Researcher: The target is the LPXTG cell wall anchor domain-containing protein from Spirosoma.

Target sequence: MSMKRAFLISLFLYIPTFLYAHNPQISTIVLAQNRAGQWNVLIGSSLSAFQYALQTKGLLKESDTLQAAAFQKMILEHLRENIQIRANGHGPIELKRGMVILNHQTDVRFDLSGMPQQLQTITIRQGSFASLRNHYCILKIFPDGGSVRSFILQESNDFMISLKLNNNELVEAFPEKHTNWAPWLGMVGILMLLGTYLFLHRRNKVLVA

Starting binder: QFIVVDSKLFYALYRKFLKKIKKNPDDFKNLSDVYDYLKQHFDDVVGDDDDTKMVIAFAATMIFVELYQ

Predicted starting complex, target first:
Amino acid sequence: MSMKRAFLISLFLYIPTFLYAHNPQISTIVLAQNRAGQWNVLIGSSLSAFQYALQTKGLLKESDTLQAAAFQKMILEHLRENIQIRANGHGPIELKRGMVILNHQTDVRFDLSGMPQQLQTITIRQGSFASLRNHYCILKIFPDGGSVRSFILQESNDFMISLKLNNNELVEAFPEKHTNWAPWLGMVGILMLLGTYLFLHRRNKVLVA
Amino acid sequence: QFIVVDSKLFYALYRKFLKKIKKNPDDFKNLSDVYDYLKQHFDDVVGDDDDTKMVIAFAATMIFVELYQ
């Protein structure tokens, strides 16, 4: 196979990364808002995770000779196809003006078009690495002037999470399969009434006696 | 279309500015504060084109995330 020097250089730069303990099982996705209300997204993962995801999709074959520019373009298209964002019931949010910093730890940035100034609800799916065994993605969201805790996207939640604003904090919104404690309160009340009745019944027997 | 950026240079500058910003983190309370700081230190040398603004925005967001987990 004829390999271009750029591809060989890229492969050679990768070899040391594979020899060290490198974890392609973890990626990050970060949404951040500036003071003007504009949003962007950062995606971070290992280069090997991107290579594997593209190979599994059939976009990259082992024998292919790749220029760095062509590989970066494939990364951007793969991310656009596998990241879905809806905000305040609107979407899909468009990922624009992608930029890749290609290294053993590869970082990607998009502008997010159509995001609201005030985020009330958001649904995010990061499926870009779903083909990797035991992969998980750490989601963080930084609204301007707000705070947010980290969330985990993985196979068990289909790499998807829905969040809602609660007390100025984004929290996970799932269909609450809550224990309906109203029946429990009713049951406790019935037992208390029954216990009181039985207690009074026993006291009446003793007093009569 | 995308920007060709030397990744080694990018991460070296990222780490350099992260160290500087971490010395006075209270001066950098939002993403725009970080962006403005980087833009000030880049504009004197690199210019004001859209590609440069994208690189600055990229680095600023990475630094901001590192400051605030």
């Amino acid at each position: 196979m004829s390999m271009k020097r750029a591809f060989l250089i890229s492969l050679f730069l990768y070899i040391p990364t594979f020899l060290y303990a490198h974890n392609p099982q973890i990626s990050t996705i970060v949404l951040a808002q500036n003071r003007a209300g504009q949003w962007n997204v950062l995606i971070g993962s290992s280069l090997s995770a991107f290579q594997y995801a593209l190979q599994t999709k059939g976009l990259l074959k082992e024998s292919d000779t790749l220029q760095a520019a062509a590989f970066q373009k494939m990364i951007l298209e793969h991310l656009r196809e596998n990241i879905q964002i809806r905000a305040n019931g609107h979407g899909p949010i468009e990922l624009k003006r992608g930029m890749v910093i290609l290294n053993h730890q590869t970082d990607v940035r998009f502008d997010l078009s159509g995001m609201p100034q005030q985020l009330q609800t958001i649904t995010i799916r990061q499926g870009s690495f779903a083909s990797l065994r035991n992969h998980y993605c750490i989601l963080k969201i930084f609204p301007d002037g707000g705070s947010v805790r980290s969330f985990i996207l993985q196979e068990s939640n289909d790499f998807m999470i829905s969040l809602k604003l609660n007390n100025n904090e984004l929290v996970e919104a799932f269909p609450e399969k809550h224990t309906n404690w109203a029946p429990w309160l009713g049951m406790v009340g019935i037992l208390m009434l029954l216990g009181t009745y039985l207690f009074l019944h026993r006291r009446n027997k003793v007093l009569v006696a | 279309q995308f920007i060709v950026v030397d990744s080694k240079l990018f991460y070296a500058l990222y780490r350099k500015f992260l160290k500087k910003i971490k010395k006075n983190p209270d001066d950098f309370k939002n993403l725009s504060d970080v962006y403005d700081y980087l833009k000030q230190h880049f504009d004197d040398v690199v210019g004001d084109d859209d590609d440069t603004k994208m690189v600055i925005a990229f680095a600023a967001t990475m630094i901001f995330v590192e400051l605030y987990q």

Modeller: Every structure and effect on binding here comes from computation, with nothing measured in an assay.

Researcher: Does the binder's Gln1→Asp variant hold on to the target more tightly?

Modeller: Seemingly not; its predicted grip stays similar. Binder Gln1, in the opening loop, has no lasting partner, and aspartate only grazes the target's Arg80, Arg97 and Gly98, forming no salt bridge. The starting design remains the baseline.

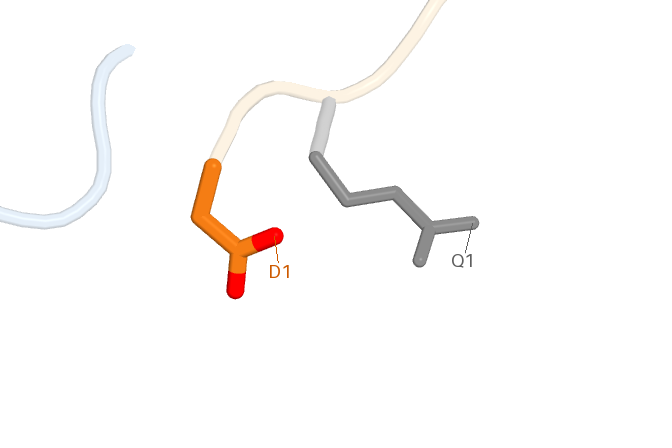
Binder Gln1→Asp, with the old side chain gray and the new one orange; target residues, blue in close-ups, are too distant to appear here. Dashes in these pictures mark polar contacts in a single prediction; the text counts only contacts that most of the models share.

Researcher: What happens to binding if we go with Phe10→Val + Asn30→Glu + Ser32→Ala + Asp33→Met?

Modeller: Predicted binding gets far weaker, with no reliable placement of the binder. In the baseline, binder Phe10 rests on target Ile101, while binder Asn30, Ser32 and Asp33 hold target Arg35 through hydrogen bonds and a salt bridge. Alanine and methionine cannot replace those polar side chains, and valine is smaller than phenylalanine, so either patch could be responsible.

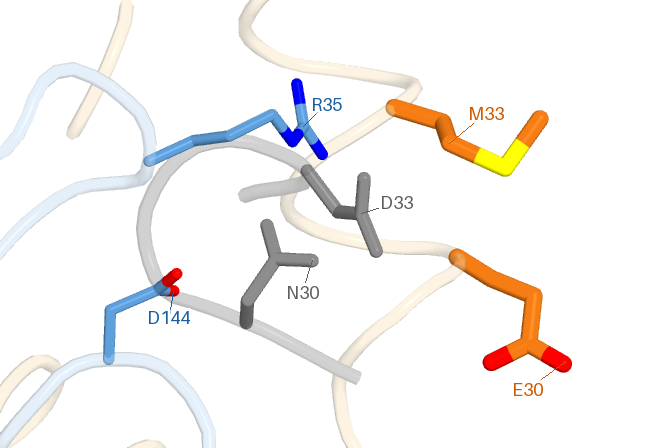
Binder Asn30→Glu + Asp33→Met, laid onto the earlier design's pose, beside target Arg35 and Asp144.

Researcher: Rank Val55→Ile against the baseline: which binds more strongly?

Modeller: Neither; they look equivalent in the prediction. Both side chains, in the binder's third helix, lie against target Met99. The extra carbon finds no new partner, and valine stays.

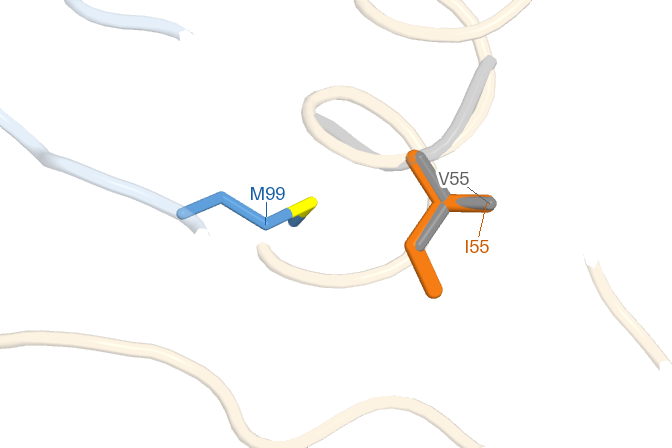
Binder Val55→Ile beside target Met99.

Researcher: Should I expect Thr61→Trp to boost binding?

Modeller: No, expect a steep decline, with no dependable bound structure. Binder Thr61, in the third helix, hydrogen-bonds to target Asn40 and sits against target Leu42. Tryptophan removes the hydroxyl and is probably too bulky for that space.

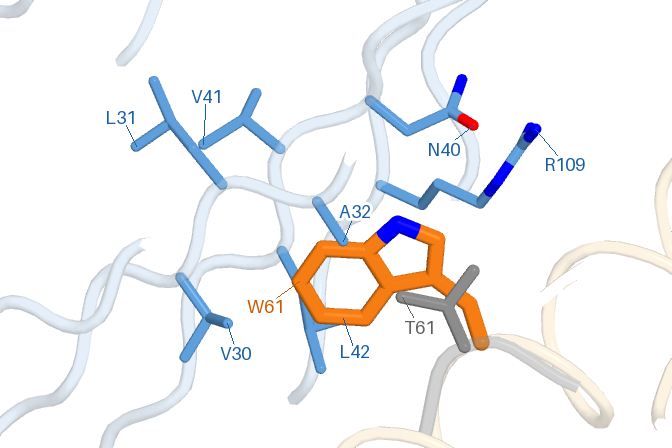
Binder Thr61→Trp among target residues including Val30, Ala32, Asn40 and Leu42.

Researcher: Is binding gained or reduced with Leu31→Thr + Asp36→Glu + Asp50→Trp + Phe58→His?

Modeller: Greatly reduced, the model predicts, and the binder's position becomes uncertain. In the baseline, Phe58 of the third helix spans the target's Leu42, Met99, Ile101, Asp107, Val108 and Arg109, and binder Leu31 meets target Asn34. The two aspartates are peripheral. A smaller, more polar histidine may cover that broad patch poorly, though no mutation is isolated here.

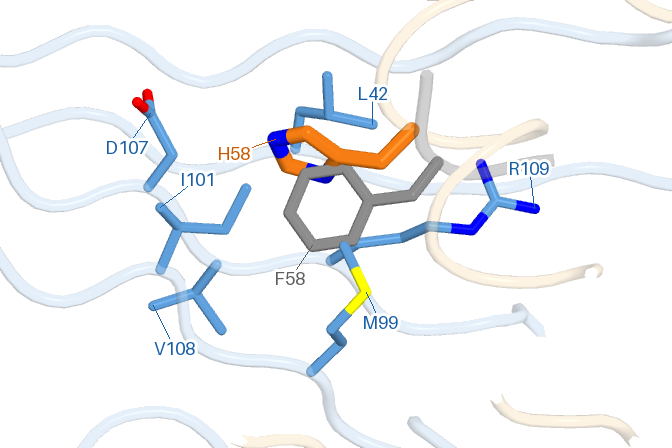
Binder Phe58→His with target Leu42, Met99, Ile101, Asp107, Val108 and Arg109.

Researcher: What is your verdict on Met54→Asp: a help, a hindrance, or neither?

Modeller: A help to predicted binding. Binder Met54, in the third helix, leans on the target's Arg97 and Met99. Aspartate instead forms salt bridges with target Arg97 and Arg109, which apparently outweigh repulsion from target Asp111 nearby. The backbone of binder Asp50 also gains a hydrogen bond to Arg97. This variant becomes the baseline.

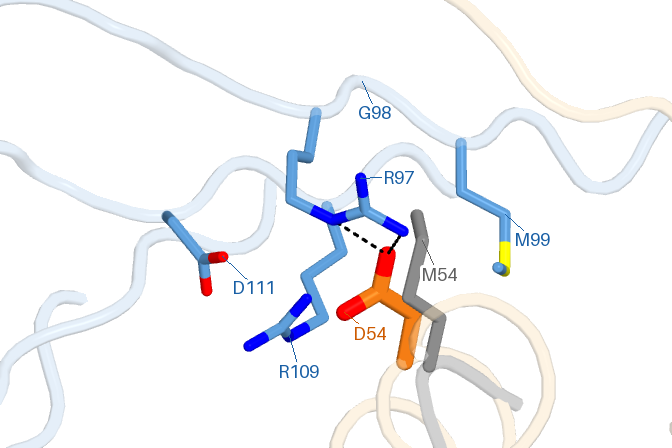
Binder Met54→Asp with target Arg97, Met99, Arg109 and Asp111.

Researcher: Does the Asn30→Leu variant hold the target more tightly?

Modeller: Seemingly not; the modelled grip is similar. This binder loop position loses its hydrogen bond to target Arg35, and leucine only skims the target's Arg35, Asp144 and Gly145. That bond looks dispensable on its own, but the baseline keeps asparagine.

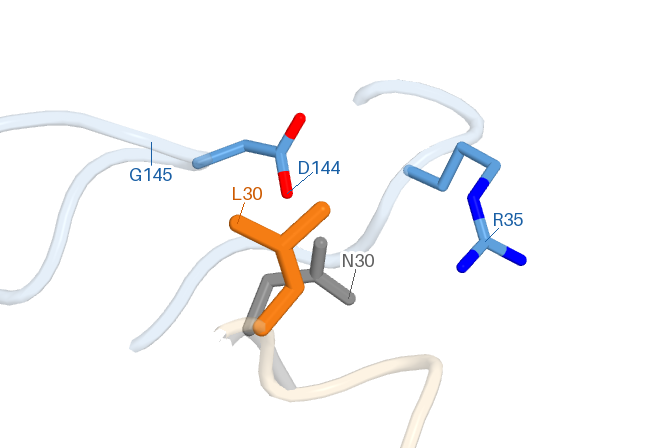
Binder Asn30→Leu near target Arg35, Asp144 and Gly145.

Researcher: What happens with Tyr11→Phe + Leu31→Phe + Asp51→Val + Phe58→Arg?

Modeller: Nothing really; predicted binding is roughly unchanged. The binder gives up Tyr11's hydrogen bond to target Asp107 and Asp51's salt bridge to target Arg97. Its new Phe31 adds contact with target Gln33, while its Arg58 hydrogen-bonds to the target backbone at Met99 and Asp107 and lies along Ile101 and Arg109. Gains and losses may cancel, and none of these mutations is kept.

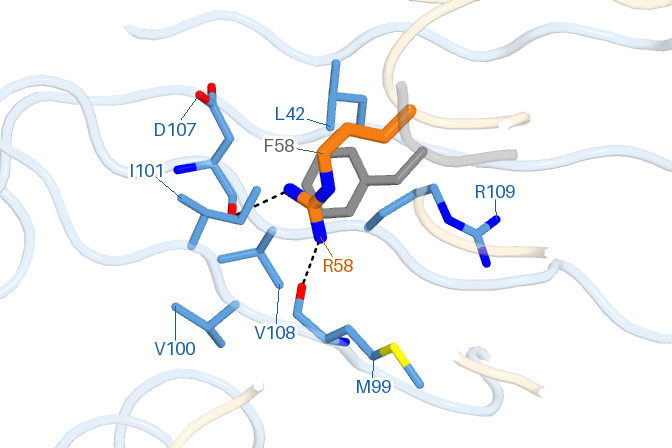
Binder Phe58→Arg with target Leu42, Met99, Ile101, Asp107 and Arg109.

Researcher: Which binds more strongly, Phe10→Ile or the baseline?

Modeller: The baseline, by a wide predicted margin. Isoleucine, in the first helix, still touches target Ile101, but binder Val5 loses that contact and binder Ser7 loses its hydrogen bond to the backbone of target Leu102. The aromatic ring may hold these neighbours in position in a way that a branched side chain cannot.

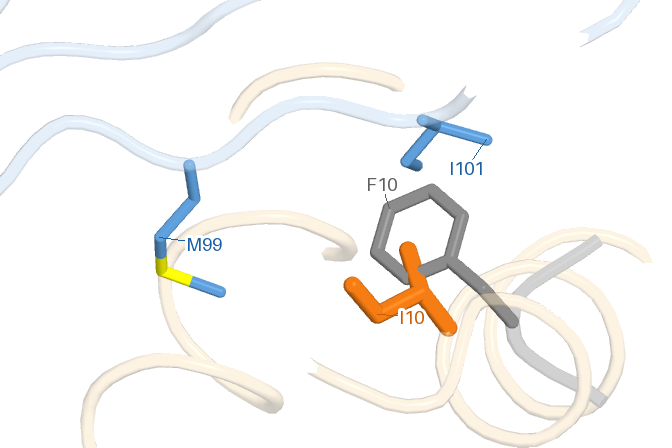
Binder Phe10→Ile beside target Met99 and Ile101.

Researcher: Should I expect a boost from Ile3→Thr + Asn30→Leu + Asp33→Asn + Met62→His?

Modeller: No, expect a large drop in binding. Binder Ile3 pairs backbone to backbone with target Gly98 and rests on Met99, whereas threonine hardly reaches either. The binder's Leu30 and Asn33 forfeit polar links to target Arg35, and its Ser7 again loses the bond to target Leu102. Binder His62 gains a hydrogen bond to target Asp107, seemingly too little to compensate.

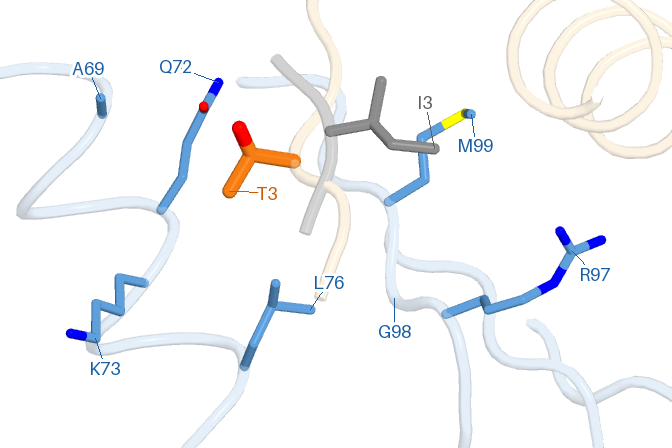
Binder Ile3→Thr with target residues including Leu76, Gly98 and Met99.

Researcher: Is binding gained or reduced with Phe2→Tyr?

Modeller: Neither; it is computed to be about unchanged. Both rings, in the opening loop, lie against the target's Lys73 and Leu76. Tyrosine adds a hydrogen bond to the backbone of target Ala69, which may only repay the cost of taking its hydroxyl out of water. The baseline stands.

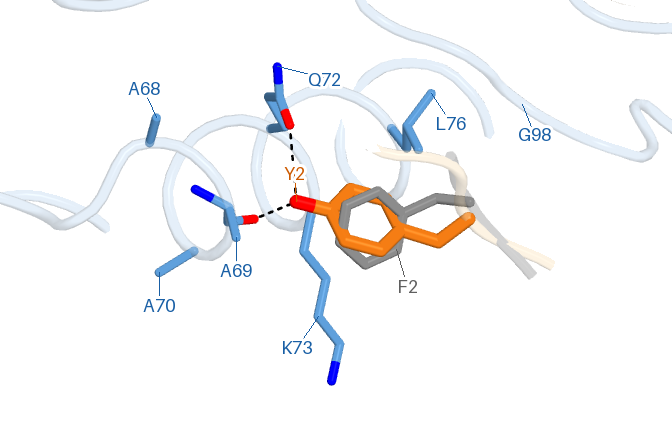
Binder Phe2→Tyr with target Ala69, Gln72, Lys73 and Leu76.

Researcher: On the present baseline, is Gln1→Asp a help, a hindrance, or neither?

Modeller: Neither, really, according to the prediction. Here the backbone of binder Gln1 hydrogen-bonds to target Arg80. Aspartate loses that bond and merely brushes the target's Arg97 and Gly98, suggesting that this terminal residue contributes little. Glutamine stays.

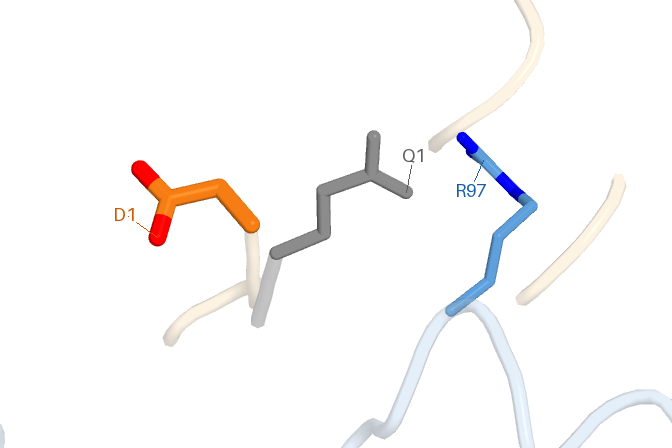
Binder Gln1→Asp near target Arg97.

Researcher: Does the Tyr11→Leu variant hold on more tightly?

Modeller: Seemingly yes; its predicted grip tightens. Leucine, in the first helix, keeps tyrosine's contacts with the target's Ile101 and Asn103 while dropping the hydrogen bond to Asp107. The binder shifts, bringing its Ser7 against target Ile101, its Asp54 against target Met99 and its Val65 against target Val30. A smaller nonpolar side chain may let the helices settle better. Leu11 joins Asp54 in the baseline.

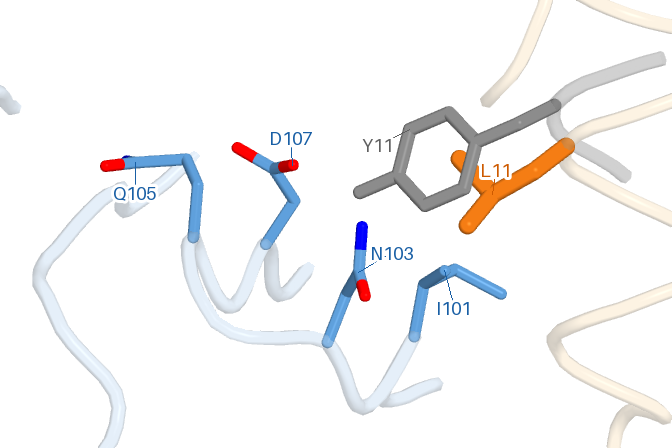
Binder Tyr11→Leu with target Ile101, Asn103, Gln105 and Asp107.

Researcher: What happens to binding with Val5→Leu?

Modeller: It gets weaker in the model, so valine stays. Both side chains, in the opening loop, touch the target's Met99 and Ile101, and the contacts do not explain the loss.

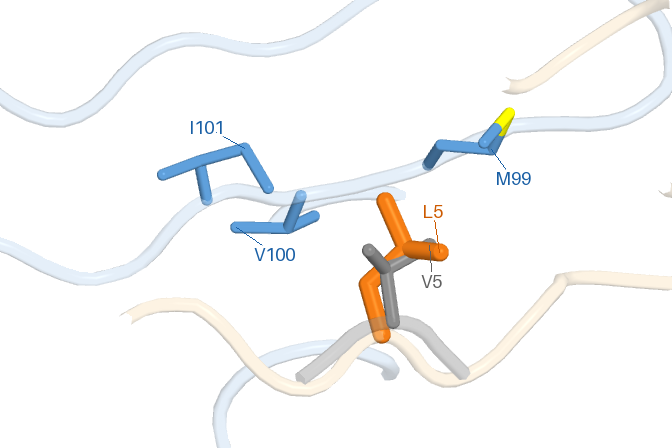
Binder Val5→Leu beside target Met99, Val100 and Ile101.

Researcher: How does Phe2→Met + Asp50→Glu + Asp51→Thr + Asp54→Tyr rank against the baseline?

Modeller: The variant appears stronger in the prediction and becomes the baseline. Binder Tyr54 trades aspartate's salt bridges for hydrogen bonds to the target backbone at Arg97 and Arg109 and to the Arg109 side chain, while lying against both arginines and Met99. Binder Glu50 makes a salt bridge to target Arg97 as Thr51 gives one up. Binder Met2 retains the target's Lys73 and Leu76 and adds Gln72. This comparison alone cannot divide the credit.

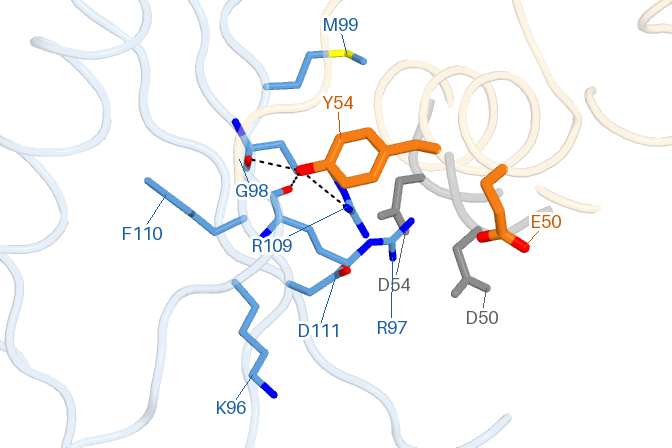
Binder Asp54→Tyr + Asp50→Glu with target Arg97, Met99, Arg109 and Asp111.

Researcher: Should I expect Tyr54→Leu to boost binding?

Modeller: No, expect a decline. Leucine still meets the target's Arg97 and Met99, but loses the hydrogen bonds and all contact with target Arg109. Like the original methionine, it offers only nonpolar contact, which suggests that this position benefits from a polar group able to reach Arg109. Tyrosine stays.

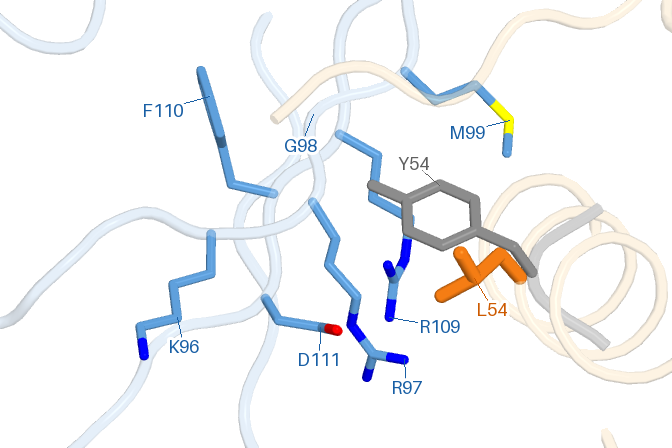
Binder Tyr54→Leu with target Arg97, Met99 and Arg109.

Researcher: Is binding gained or reduced with Val4→Leu + Ser7→Glu + Ser32→Asp + Tyr54→Ser?

Modeller: Reduced, as modelled. Binder Ser54 touches only target Met99, leaving both arginines, and binder Asp32 puts a negative charge near target Asp144. Binder Glu7 swaps the hydrogen bond with target Leu102 for one with Gln72, while binder Leu4 remains marginal. Any of the first three could contribute, and the baseline is unchanged.

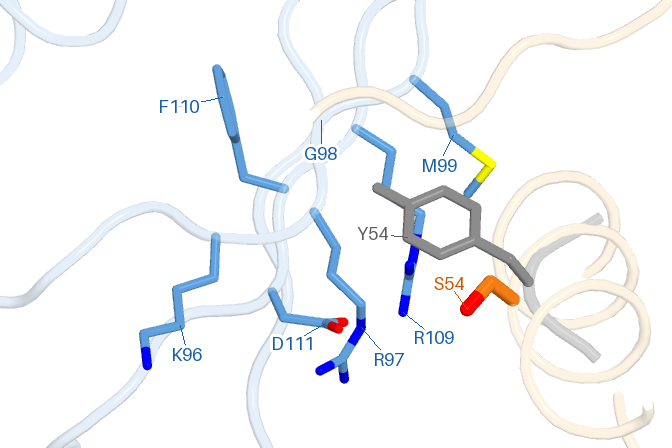
Binder Tyr54→Ser with target Arg97, Met99 and Arg109.

Researcher: What is your verdict on Val5→Ser + Arg15→Asp + Ser32→Asn + Tyr68→Phe?

Modeller: A major hindrance to predicted binding. Binder Ser5 places a polar group against nonpolar target Met99, a plausible cost. Binder Asn32 keeps its hold on target Arg35 and adds a hydrogen bond to Asp144, while binder positions 15 and 68 have little contact either way. Elsewhere, binder Leu31 slips off the target's Ala32 and Asn34. No single cause can be picked out.

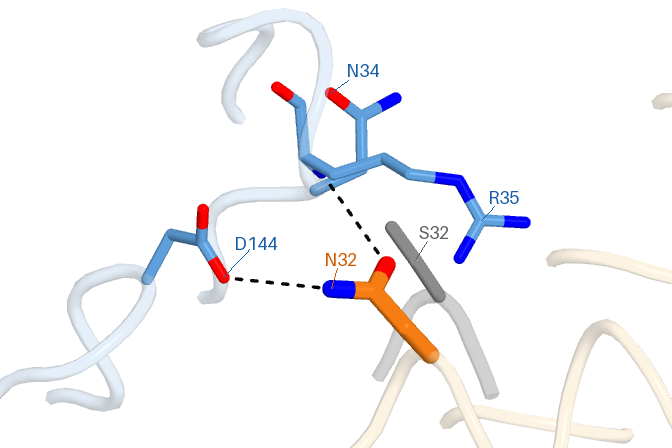
Binder Ser32→Asn with target Asn34, Arg35 and Asp144.

Researcher: Which design comes out best overall?

Modeller: The one carrying Phe2→Met + Tyr11→Leu + Asp50→Glu + Asp51→Thr + Met54→Tyr. It is predicted to bind far better than the start, with a confidently modelled interface.

Final binder: QMIVVDSKLFLALYRKFLKKIKKNPDDFKNLSDVYDYLKQHFDDVVGDDETTKYVIAFAATMIFVELYQ

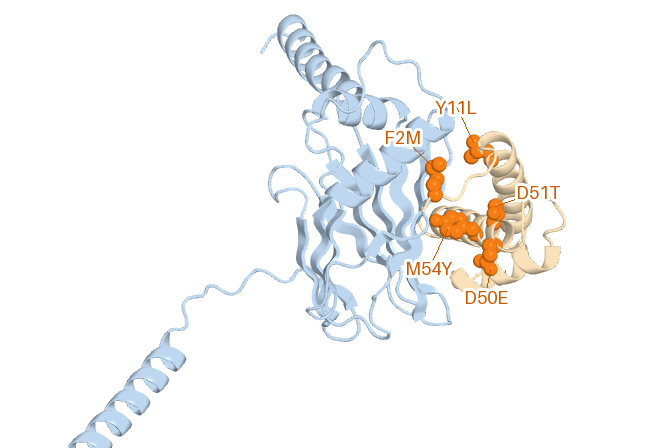
The whole final complex, with the target pale blue, the binder pale orange and side chains that differ from the start as orange spheres.

Researcher: What does this target want from a binder?

Modeller: The predictions favor nonpolar cover over the target's Met99 and Ile101, supplied by the binder's Ile3, Val5, Phe10, Leu11, Val55 and Phe58. Shape matters: valine beats leucine at 5, phenylalanine beats isoleucine at 10, and leucine beats tyrosine at 11.

Around that patch, they favor well-placed polar groups. Binder position 54 does best when it engages both target Arg97 and Arg109, as aspartate and tyrosine do, and the best design pairs tyrosine with a salt bridge from binder Glu50. It also keeps the binder's small Thr61 at target Asn40, its Ser7 at the backbone of target Leu102, and its Ser32 and Asp33 at target Arg35, although the evidence for those last three is indirect or comes from combined mutations.

They argue against great bulk at binder position 61, a purely nonpolar side chain at 54 and, less certainly, removing several links to target Arg35 together. An added hydrogen bond alone, as with tyrosine at binder position 2, need not improve predicted binding.